User: A phenylalanine on a target strand, offering both its ring and its backbone to a binder, marks this site on a hexosyltransferase from Taenia asiatica. The binder is a 66-residue minibinder.

Target sequence: MRETLQSLINGKPVLQPPIFNPPIRFLRVPSYVCSPLTPAQAKFGLTDDSSRPNVVIIYRSGVYNFEERNYLRKLYHLAYTDVNIHLIFSIGLPRSATDNEHDDLLVGDFEDSYYNLLLKLFHTFQWAARFCRPYEPIFVFLDDDHAVNTDKLVRFVRDLTPEL

Starting binder: PKPTIFVFKKITAEVREIEDDGTYFYPLRITSKDGEPILIIFAFPKDEDESEELVEQIIHILDQLF

Here is the predicted structure of the unmutated complex.
């Protein structure tokens, strides 16, 4: 994807034709993201406060990038009182059994290669449109080789939310 | 910084570029005819070449989905 876009960016107008977007199945979705209740809320009978913004951090991850995902899971502080933050990873095939321990994977029925990076993005947007529409979350897209300071990200979201 | 506005066939995207601590943030406010506005943030490391053009290409792709 980036190499193709790099060629188009080198002083040429954007001439990208519509990408053929075949139906991509959802092989796995995170059960606690963009759902009516979190497991804690369901267990204790709590309801989500609709006045708190929902932030979904979505990492584009390679299927074999286990160490990158584990590092990011340990790195991020996600417990905030005024924002709901969720961390998920978007991957393709083949899926490994070791990732079954984590309920933070969005897995599409596509081969995870450079040529299919756009399919990964489309799959993620289709998931968001299908499952997340009632929650109107703020989506943050990152690649799994880059981390951001979550305190600064939350401040950034707070600054945007009053104007939406 | 002042927003850049992209008007595509189905969507309008208001985009800002904000640099903070080695990361470029691109908050996108996307409006369609029939929906509530959608807020998407793309974050790229500062050494990511041509991140602004990549964001524009992604918005063009998003228009295909609406």
């Amino acid at each position: 994807m980036r190499e193709t876009l790099q060629s188009l960016i080198n002083g040429k107008p954007v001439l990208q034709p519509p990408i053929f977007n075949p139906p991509i199945r959802f092989l796995r979705v995170p059960s606690y993201v963009c759902s009516p209740l979190t497991p804690a809320q369901a267990k204790f009978g709590l309801t989500d406060d609709s006045s708190r913004p929902n932030v979904v951090i979505i990492y584009r991850s390679g299927v074999y990038n286990f160490e990158e995902r584990n590092y990011l899971r340990k790195l991020y502080h996600l417990a905030y009182t005024d924002v709901n933050i969720h961390l998920i990873f978007s991957i393709g095939l083949p899926r490994s059994a070791t990732d079954n321990e984590h309920d933070d994977l969005l897995v599409g029925d596509f081969e995870d290669s450079y040529y299919n990076l756009l399919l990964k993005l489309f799959h993620t947007f289709q998931w968001a449109a299908r499952f997340c529409r009632p929650y109107e979350p703020i989506f943050v897209f990152l690649d799994d080789d880059h981390a951001v300071n979550t305190d600064k990200l939350v401040r950034f979201v707070r600054d945007l939310t009053p104007e939406l | 910084p002042k927003p850049t506005i992209f008007v595509f066939k189905k969507i309008t995207a208001e985009v800002r570029e904000i640099e903070d601590d080695g990361t470029y943030f691109y908050p996108l406010r996307i409006t369609s005819k029939d929906g509530e506005p959608i807020l998407i943030i793309f974050a790229f490391p500062k050494d990511e070449d041509e991140s602004e053009e990549l964001v524009e290409q992604i918005i063009h792709i998003l228009d295909q989905l609406f």

How do they meet?

Model: The binder's fourth strand pairs with the backbone of that residue, target Phe141, and of nearby Phe139. Its helix lies against target Leu121, Phe122 and Phe125, while its second and third strands cover target Phe156. Every structure and outcome here is computed, and none is measured.

User: What does p.Ile18Trp do? Binder Ile18, on the second strand, rests against target Phe156.

Model: Predicted affinity decreases. Tryptophan still meets Phe156, but the binder shifts, probably to accommodate the larger ring.

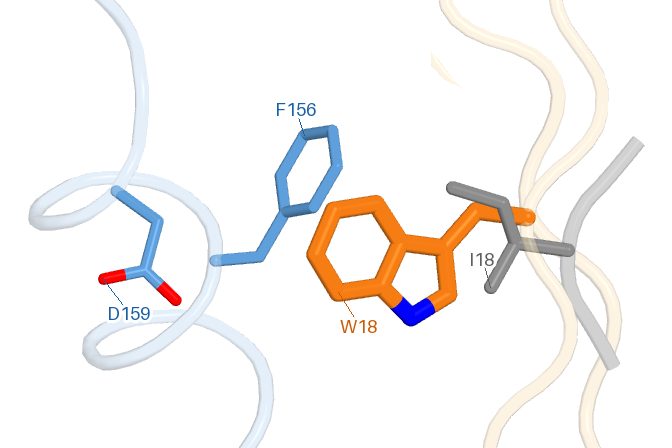
The edit p.Ile18Trp beside target Phe156 and Asp159, with the old side chain gray, the new one orange and target residues blue. These views use one predicted model apiece and draw its polar contacts as dashes; the description keeps to bonds found in a majority of the models.

User: And p.Phe8Leu, in a binder loop with no lasting target contact?

Model: It ranks higher and becomes the running best, so Leu8 is carried forward. Leucine makes no steady contact either, which leaves the gain unexplained by the interface.

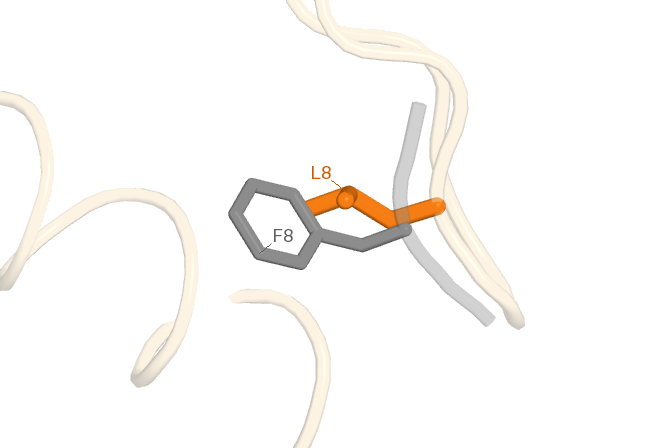
The edit p.Phe8Leu, with no target residue near enough to draw.

User: Binder Ile38, on the fourth strand, also lacks a steady partner. How does p.Ile38Met fare?

Model: Predicted affinity is about unchanged, and the edit is not kept. Methionine finds no partner, binder Ile61 loses target Phe122, and binder Glu36 approaches the like-charged target Glu136.

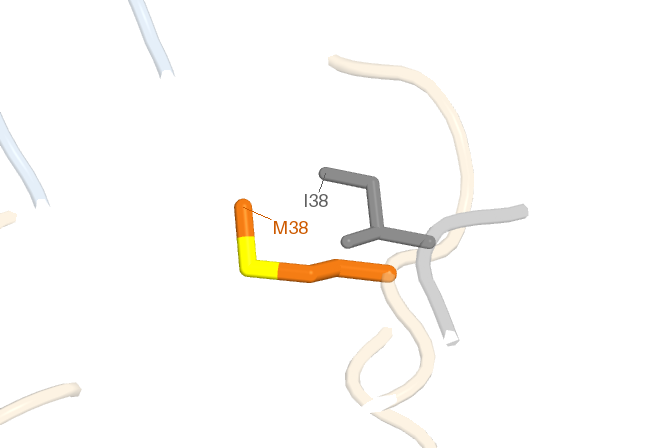
The edit p.Ile38Met, with no target residue within drawing range.

User: In the helix, binder Leu65 touches target Phe122 and Phe125. What about p.Leu65Ile?

Model: That trial ranks lower. In a shifted pose, isoleucine keeps Phe125 but trades Phe122 for target Phe20 and Gln126, and binder Glu36 nears target Glu136. Branching next to the backbone may suit this helical position less well.

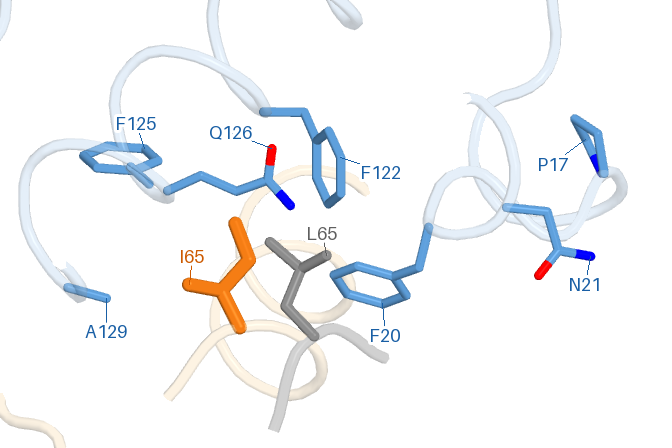
The edit p.Leu65Ile among target Phe20, Phe122, Phe125 and Gln126.

User: Binder Arg29, on the third strand, only grazes target Leu164. What follows from p.Arg29Asp?

Model: Predicted affinity decreases sharply, and the binder cannot be placed reliably. So faint a contact hardly explains this. Reversing the charge, with a residue poorly suited to strands, may disturb the binder's own fold.

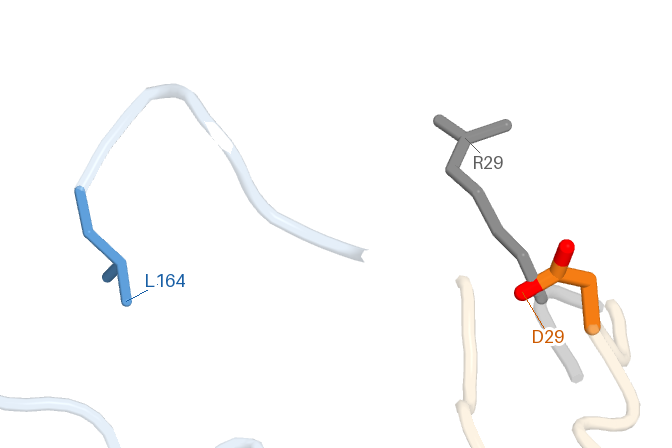
The edit p.Arg29Asp near target Leu164.

User: What about p.Pro45Asn, where the binder's fourth strand meets target His146?

Model: The design ranks lower. Asparagine still touches His146, but binder Phe25, Ile41 and Ala43 lose target Val148, Leu160 and Leu142, respectively. Proline's rigidity may help hold the sheet in place.

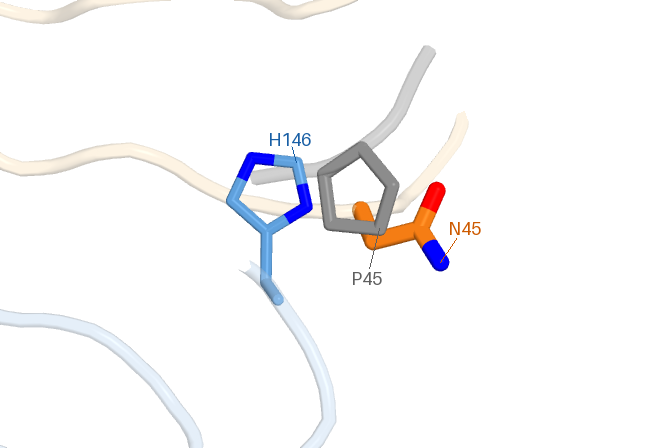
The edit p.Pro45Asn beside target His146.

User: Suppose p.Glu36His comes with p.Leu39Pro. Binder Glu36 brushes target Glu136 from a loop, while Leu39, on the fourth strand, touches target Ile138 and Leu164 and pairs with the Phe139 backbone.

Model: Together they rank far lower. Histidine has no steady partner, and proline keeps the side-chain contacts but loses the backbone hydrogen bond. Binder Ile40 also leaves target Phe139. Proline has no amide hydrogen to donate, so broken strand pairing is a likely cause, though this trial does not separate the edits.

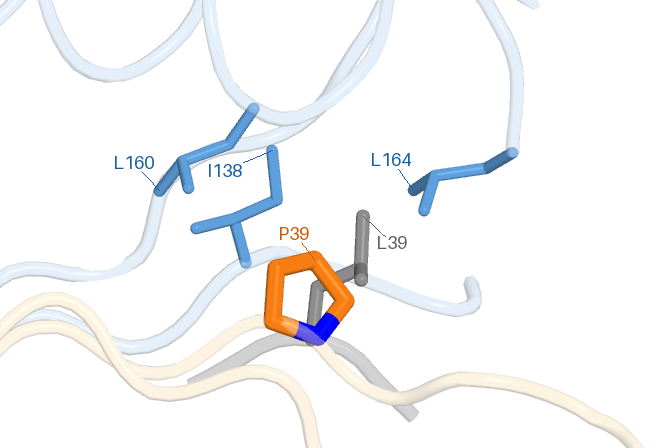
The edit p.Leu39Pro with target Ile138, Leu160 and Leu164.

User: And p.Glu36Ala alone, at that light contact with target Glu136?

Model: It ranks about level with the running best and is not kept. Alanine still brushes Glu136, while binder Phe25 loses target Val148. The acidic side chain seems dispensable, which adds to the suspicion on proline in the previous trial.

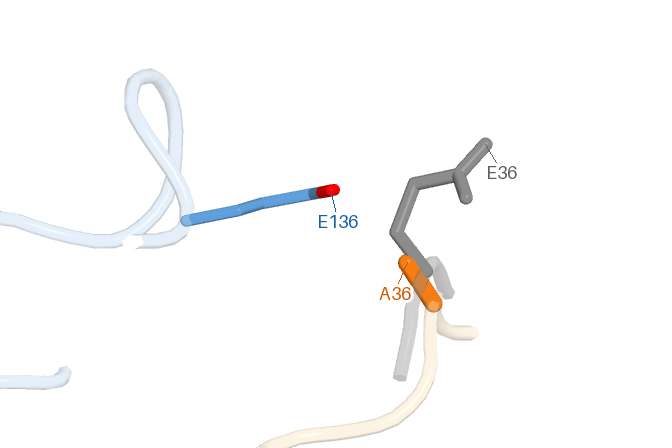
The edit p.Glu36Ala near target Glu136.

User: Binder Phe42, on the fourth strand, lies against target Phe141. What does p.Phe42Tyr do?

Model: It brings a large decrease in predicted affinity, with no dependable pose. Tyrosine adds only a hydroxyl, but burying that polar group in a greasy patch without a hydrogen-bond partner is probably costly.

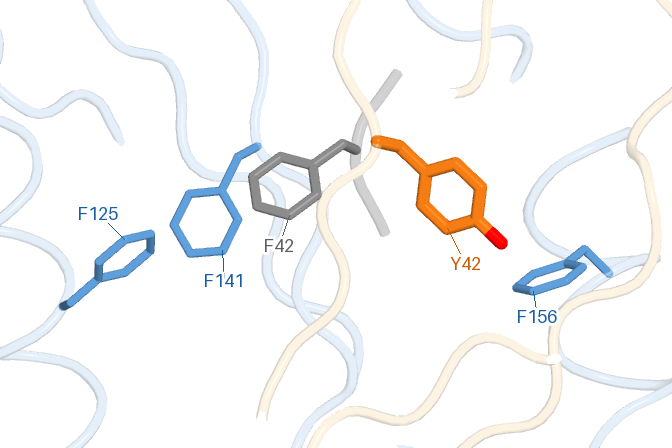
The edit p.Phe42Tyr with target Phe125, Phe141 and Phe156.

User: How about p.Asp20Asn with p.Thr23Ala? Binder Asp20, on the second strand, touches target Lys152, and Thr23, on the third, rests against target His146 and hydrogen-bonds to it.

Model: The pair ranks far lower. Asparagine moves to target Asn149, and alanine has no steady contact. The shifted binder brings its Phe25, Leu65 and Phe66 onto target Leu153, Gln126 and Ala129. Losing the His146 bond may matter, but either edit could contribute.

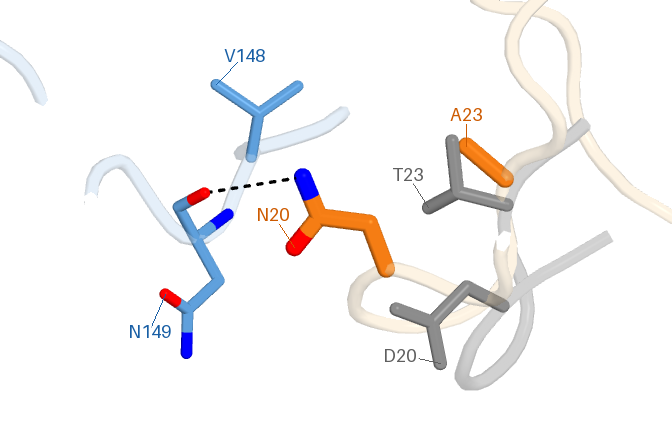
The edits p.Asp20Asn and p.Thr23Ala near target Val148 and Asn149, with the old binder laid onto the new pose.

User: What if that same His146 partner changes alone, through p.Thr23Val?

Model: Predicted affinity decreases. Valine leaves His146 and only skims target Ala147 and Val148 as the pose moves, though binder Phe25 and Ile38 gain contacts. Valine resembles threonine in shape but lacks its hydroxyl, which suggests that the hydrogen bond helps position the binder.

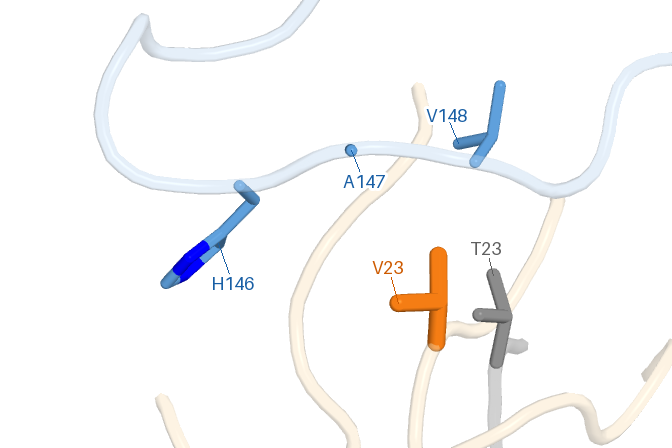
The edit p.Thr23Val with target His146, Ala147 and Val148.

User: Back at binder Ile18, against target Phe156, what does p.Ile18Val give?

Model: A far lower rank. Valine still reaches Phe156, but the pose shifts. Binder Phe25 loses target Val148, while Leu65 and Phe66 pick up target Gln126 and Arg133. With both larger and smaller replacements losing, isoleucine's size seems to fit closely.

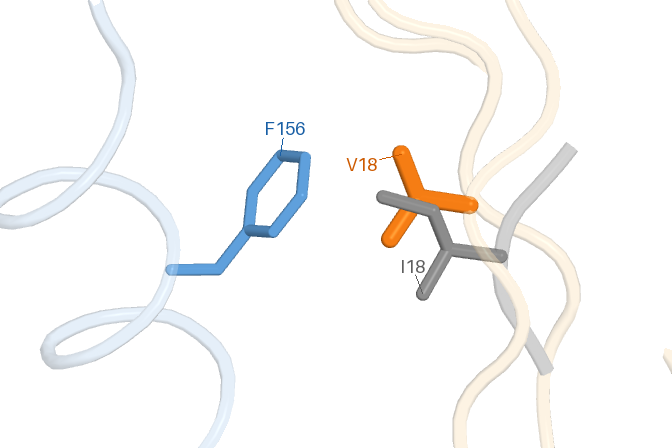
The edit p.Ile18Val beside target Phe156.

User: Consider p.Ile41Gly with p.Ile58Phe. Binder Ile41 touches target Ile138, Val140 and Leu160 and pairs with the backbones of Phe139 and Phe141. In the helix, binder Ile58 meets target Leu121 and Phe125.

Model: This trial ranks lower. Glycine retains only the Phe139 backbone bond, and phenylalanine only the Phe125 contact. As the binder moves, its Ile18 and Leu39 lose target Phe156 and Ile138. Glycine plausibly leaves a cavity and loosens the strand, although the bulkier helix residue may share the blame.

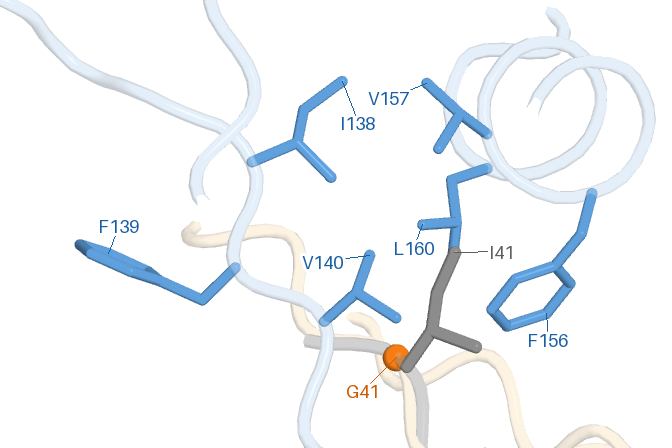
The edit p.Ile41Gly among target Ile138, Phe139, Val140, Phe156, Val157 and Leu160.

User: What does p.Pro45Lys do at the contact with target His146?

Model: Predicted affinity decreases. Lysine keeps that contact and adds a backbone hydrogen bond to His146, but the pose shifts. Despite new contacts elsewhere, binder Ile40 and Ile41 lose target Phe141 and Leu160. As with asparagine, proline's constraint on the backbone may be what is missing.

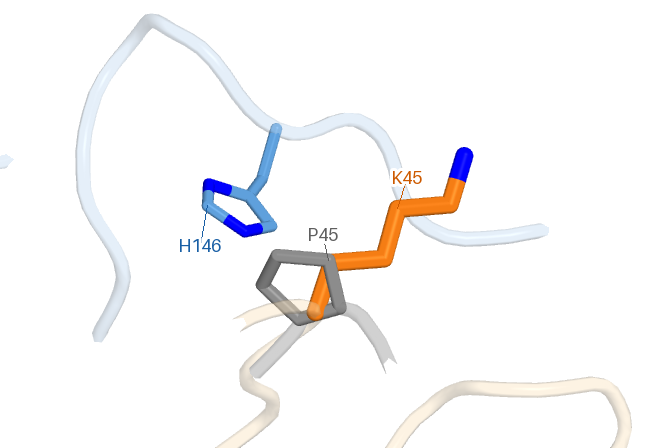
The edit p.Pro45Lys beside target His146.

User: And p.Pro27Leu with p.Leu39Arg? Binder Pro27, on the third strand, touches target Leu160, and Leu39 has its contacts with target Ile138, Phe139 and Leu164.

Model: They rank far below the running best. Binder Leu27 keeps Leu160, but arginine gives up the packing and backbone bond, merely grazing target Glu136 and Pro137 in a shifted pose. A charge probably suits this nonpolar spot poorly, though neither edit is isolated.

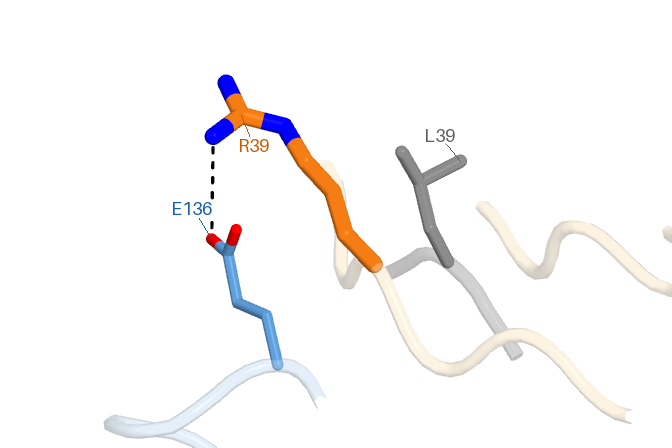
The edit p.Leu39Arg near target Glu136, with the old binder laid onto the new pose.

User: Binder Asp21, in a loop, forms a salt bridge with target Lys152, and binder Leu62, in the helix, touches target Phe125. What about p.Asp21Asn with p.Leu62His?

Model: Predicted affinity decreases greatly, and no reliable pose emerges. One edit removes the bridging charge and the other makes a hydrophobic contact more polar, so either could be responsible.

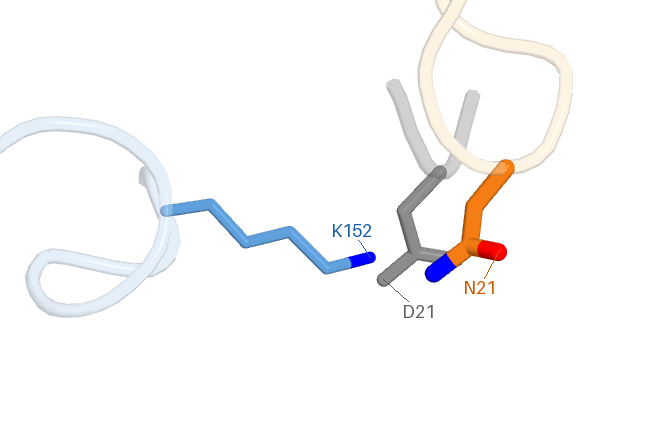
The edit p.Asp21Asn beside target Lys152.

User: How does p.Asp21Glu with p.Phe42Ser fare, changing the partners of target Lys152 and Phe141?

Model: It ranks far lower, with the binder's placement uncertain. Glutamate keeps the charge but lengthens the reach, while serine replaces a large nonpolar ring with a small polar group. The tyrosine result makes serine a suspect, without clearing glutamate.

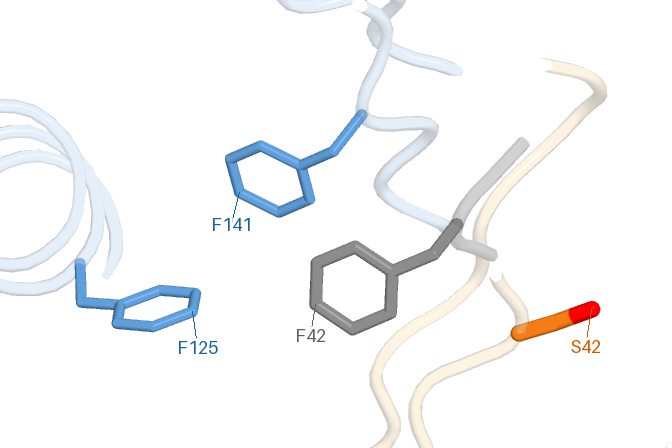
The edit p.Phe42Ser with target Phe125 and Phe141, the variant laid onto the earlier design's pose.

User: What happens with p.Leu62Pro, at the helix contact with target Phe125?

Model: There is a steep decrease in predicted affinity, and no trustworthy pose. Proline interrupts a helix's hydrogen bonds, so it probably distorts this one as well as removing leucine's packing.

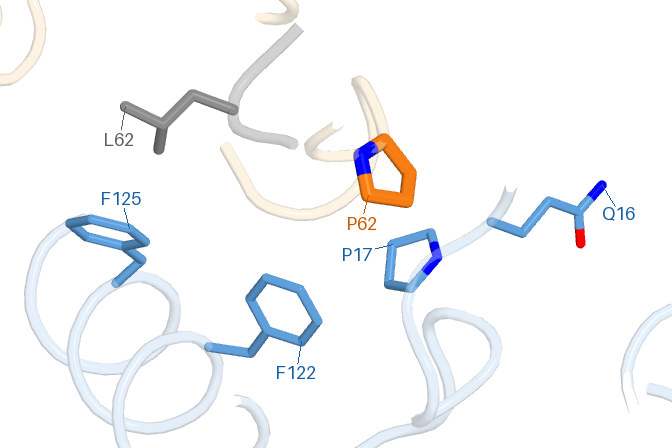
The edit p.Leu62Pro with target Gln16, Pro17, Phe122 and Phe125, the variant laid onto the earlier design's pose.

User: What about p.Ile38Met with p.Phe42Met? Binder Ile38 has no steady partner, and Phe42 lies against target Phe141.

Model: Predicted affinity increases, and both edits join the running best. Binder Met42 keeps Phe141, and in a shifted pose Met38 reaches target Ala128, Ala129, Arg133 and Phe139. Binder Ile58 gains target Phe141 as Ile40 loses it, and binder Ile61 gains target Leu121.

Since p.Ile38Met alone makes little difference, p.Phe42Met appears necessary, though it is never tried alone. Its flexible, nonpolar chain may let the binder settle where Met38 can pack.

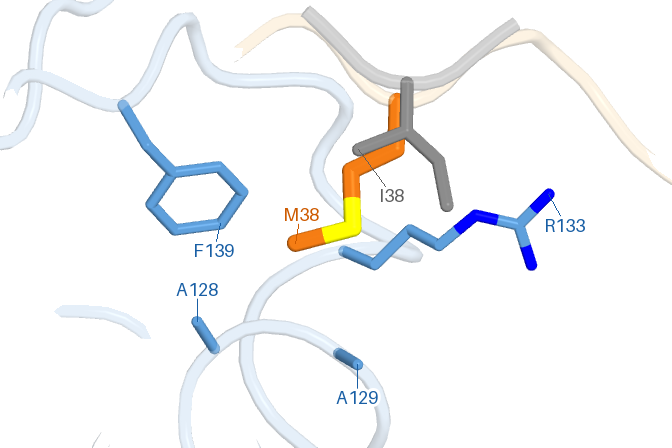
The edit p.Ile38Met among target Ala128, Ala129, Arg133 and Phe139.

User: Which design is best overall?

Model: The one carrying p.Phe8Leu, p.Ile38Met and p.Phe42Met. It ranks far higher than the start, and its interface is predicted with confidence.

Final binder: PKPTIFVLKKITAEVREIEDDGTYFYPLRITSKDGEPMLIIMAFPKDEDESEELVEQIIHILDQLF

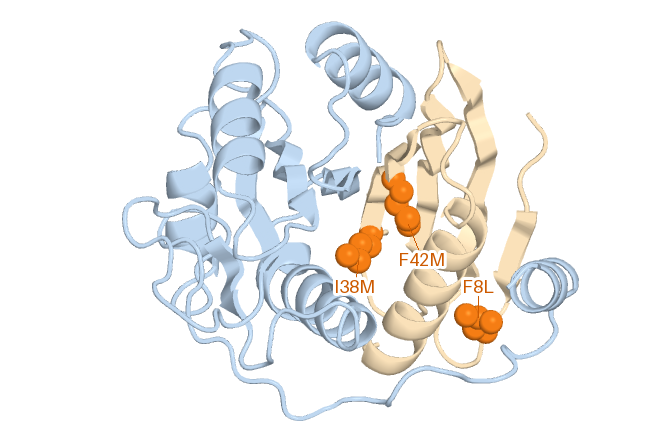
The whole final complex, with the target pale blue, the binder pale orange and side chains that differ from the start as orange spheres.

User: So what does this target want from a binder?

Model: The predictions favor an unbroken strand, with binder Leu39, Ile41 and Ala43 pairing along the backbones of target Phe139 and Phe141. Around it they favor well-fitted nonpolar side chains on the binder: methionines together at 38 and 42, isoleucine at 18 against target Phe156, and a helix face of Ile58, Ile61, Leu62 and Leu65 over target Leu121, Phe122 and Phe125.

At the rim, they favor binder Thr23 hydrogen-bonding to target His146, with Pro45 alongside. Binder Asp21 bridging to target Lys152 looks worth keeping, though it changes only in paired edits. Binder Leu8 and Arg29 are also preferred, for reasons the contacts do not show.

They disfavor polar groups at binder position 42 and resizing at 18, as well as proline at 62 and probably proline or charge at 39 and glycine at 41. New contacts alone are a poor guide, since several variants gain some and still rank lower.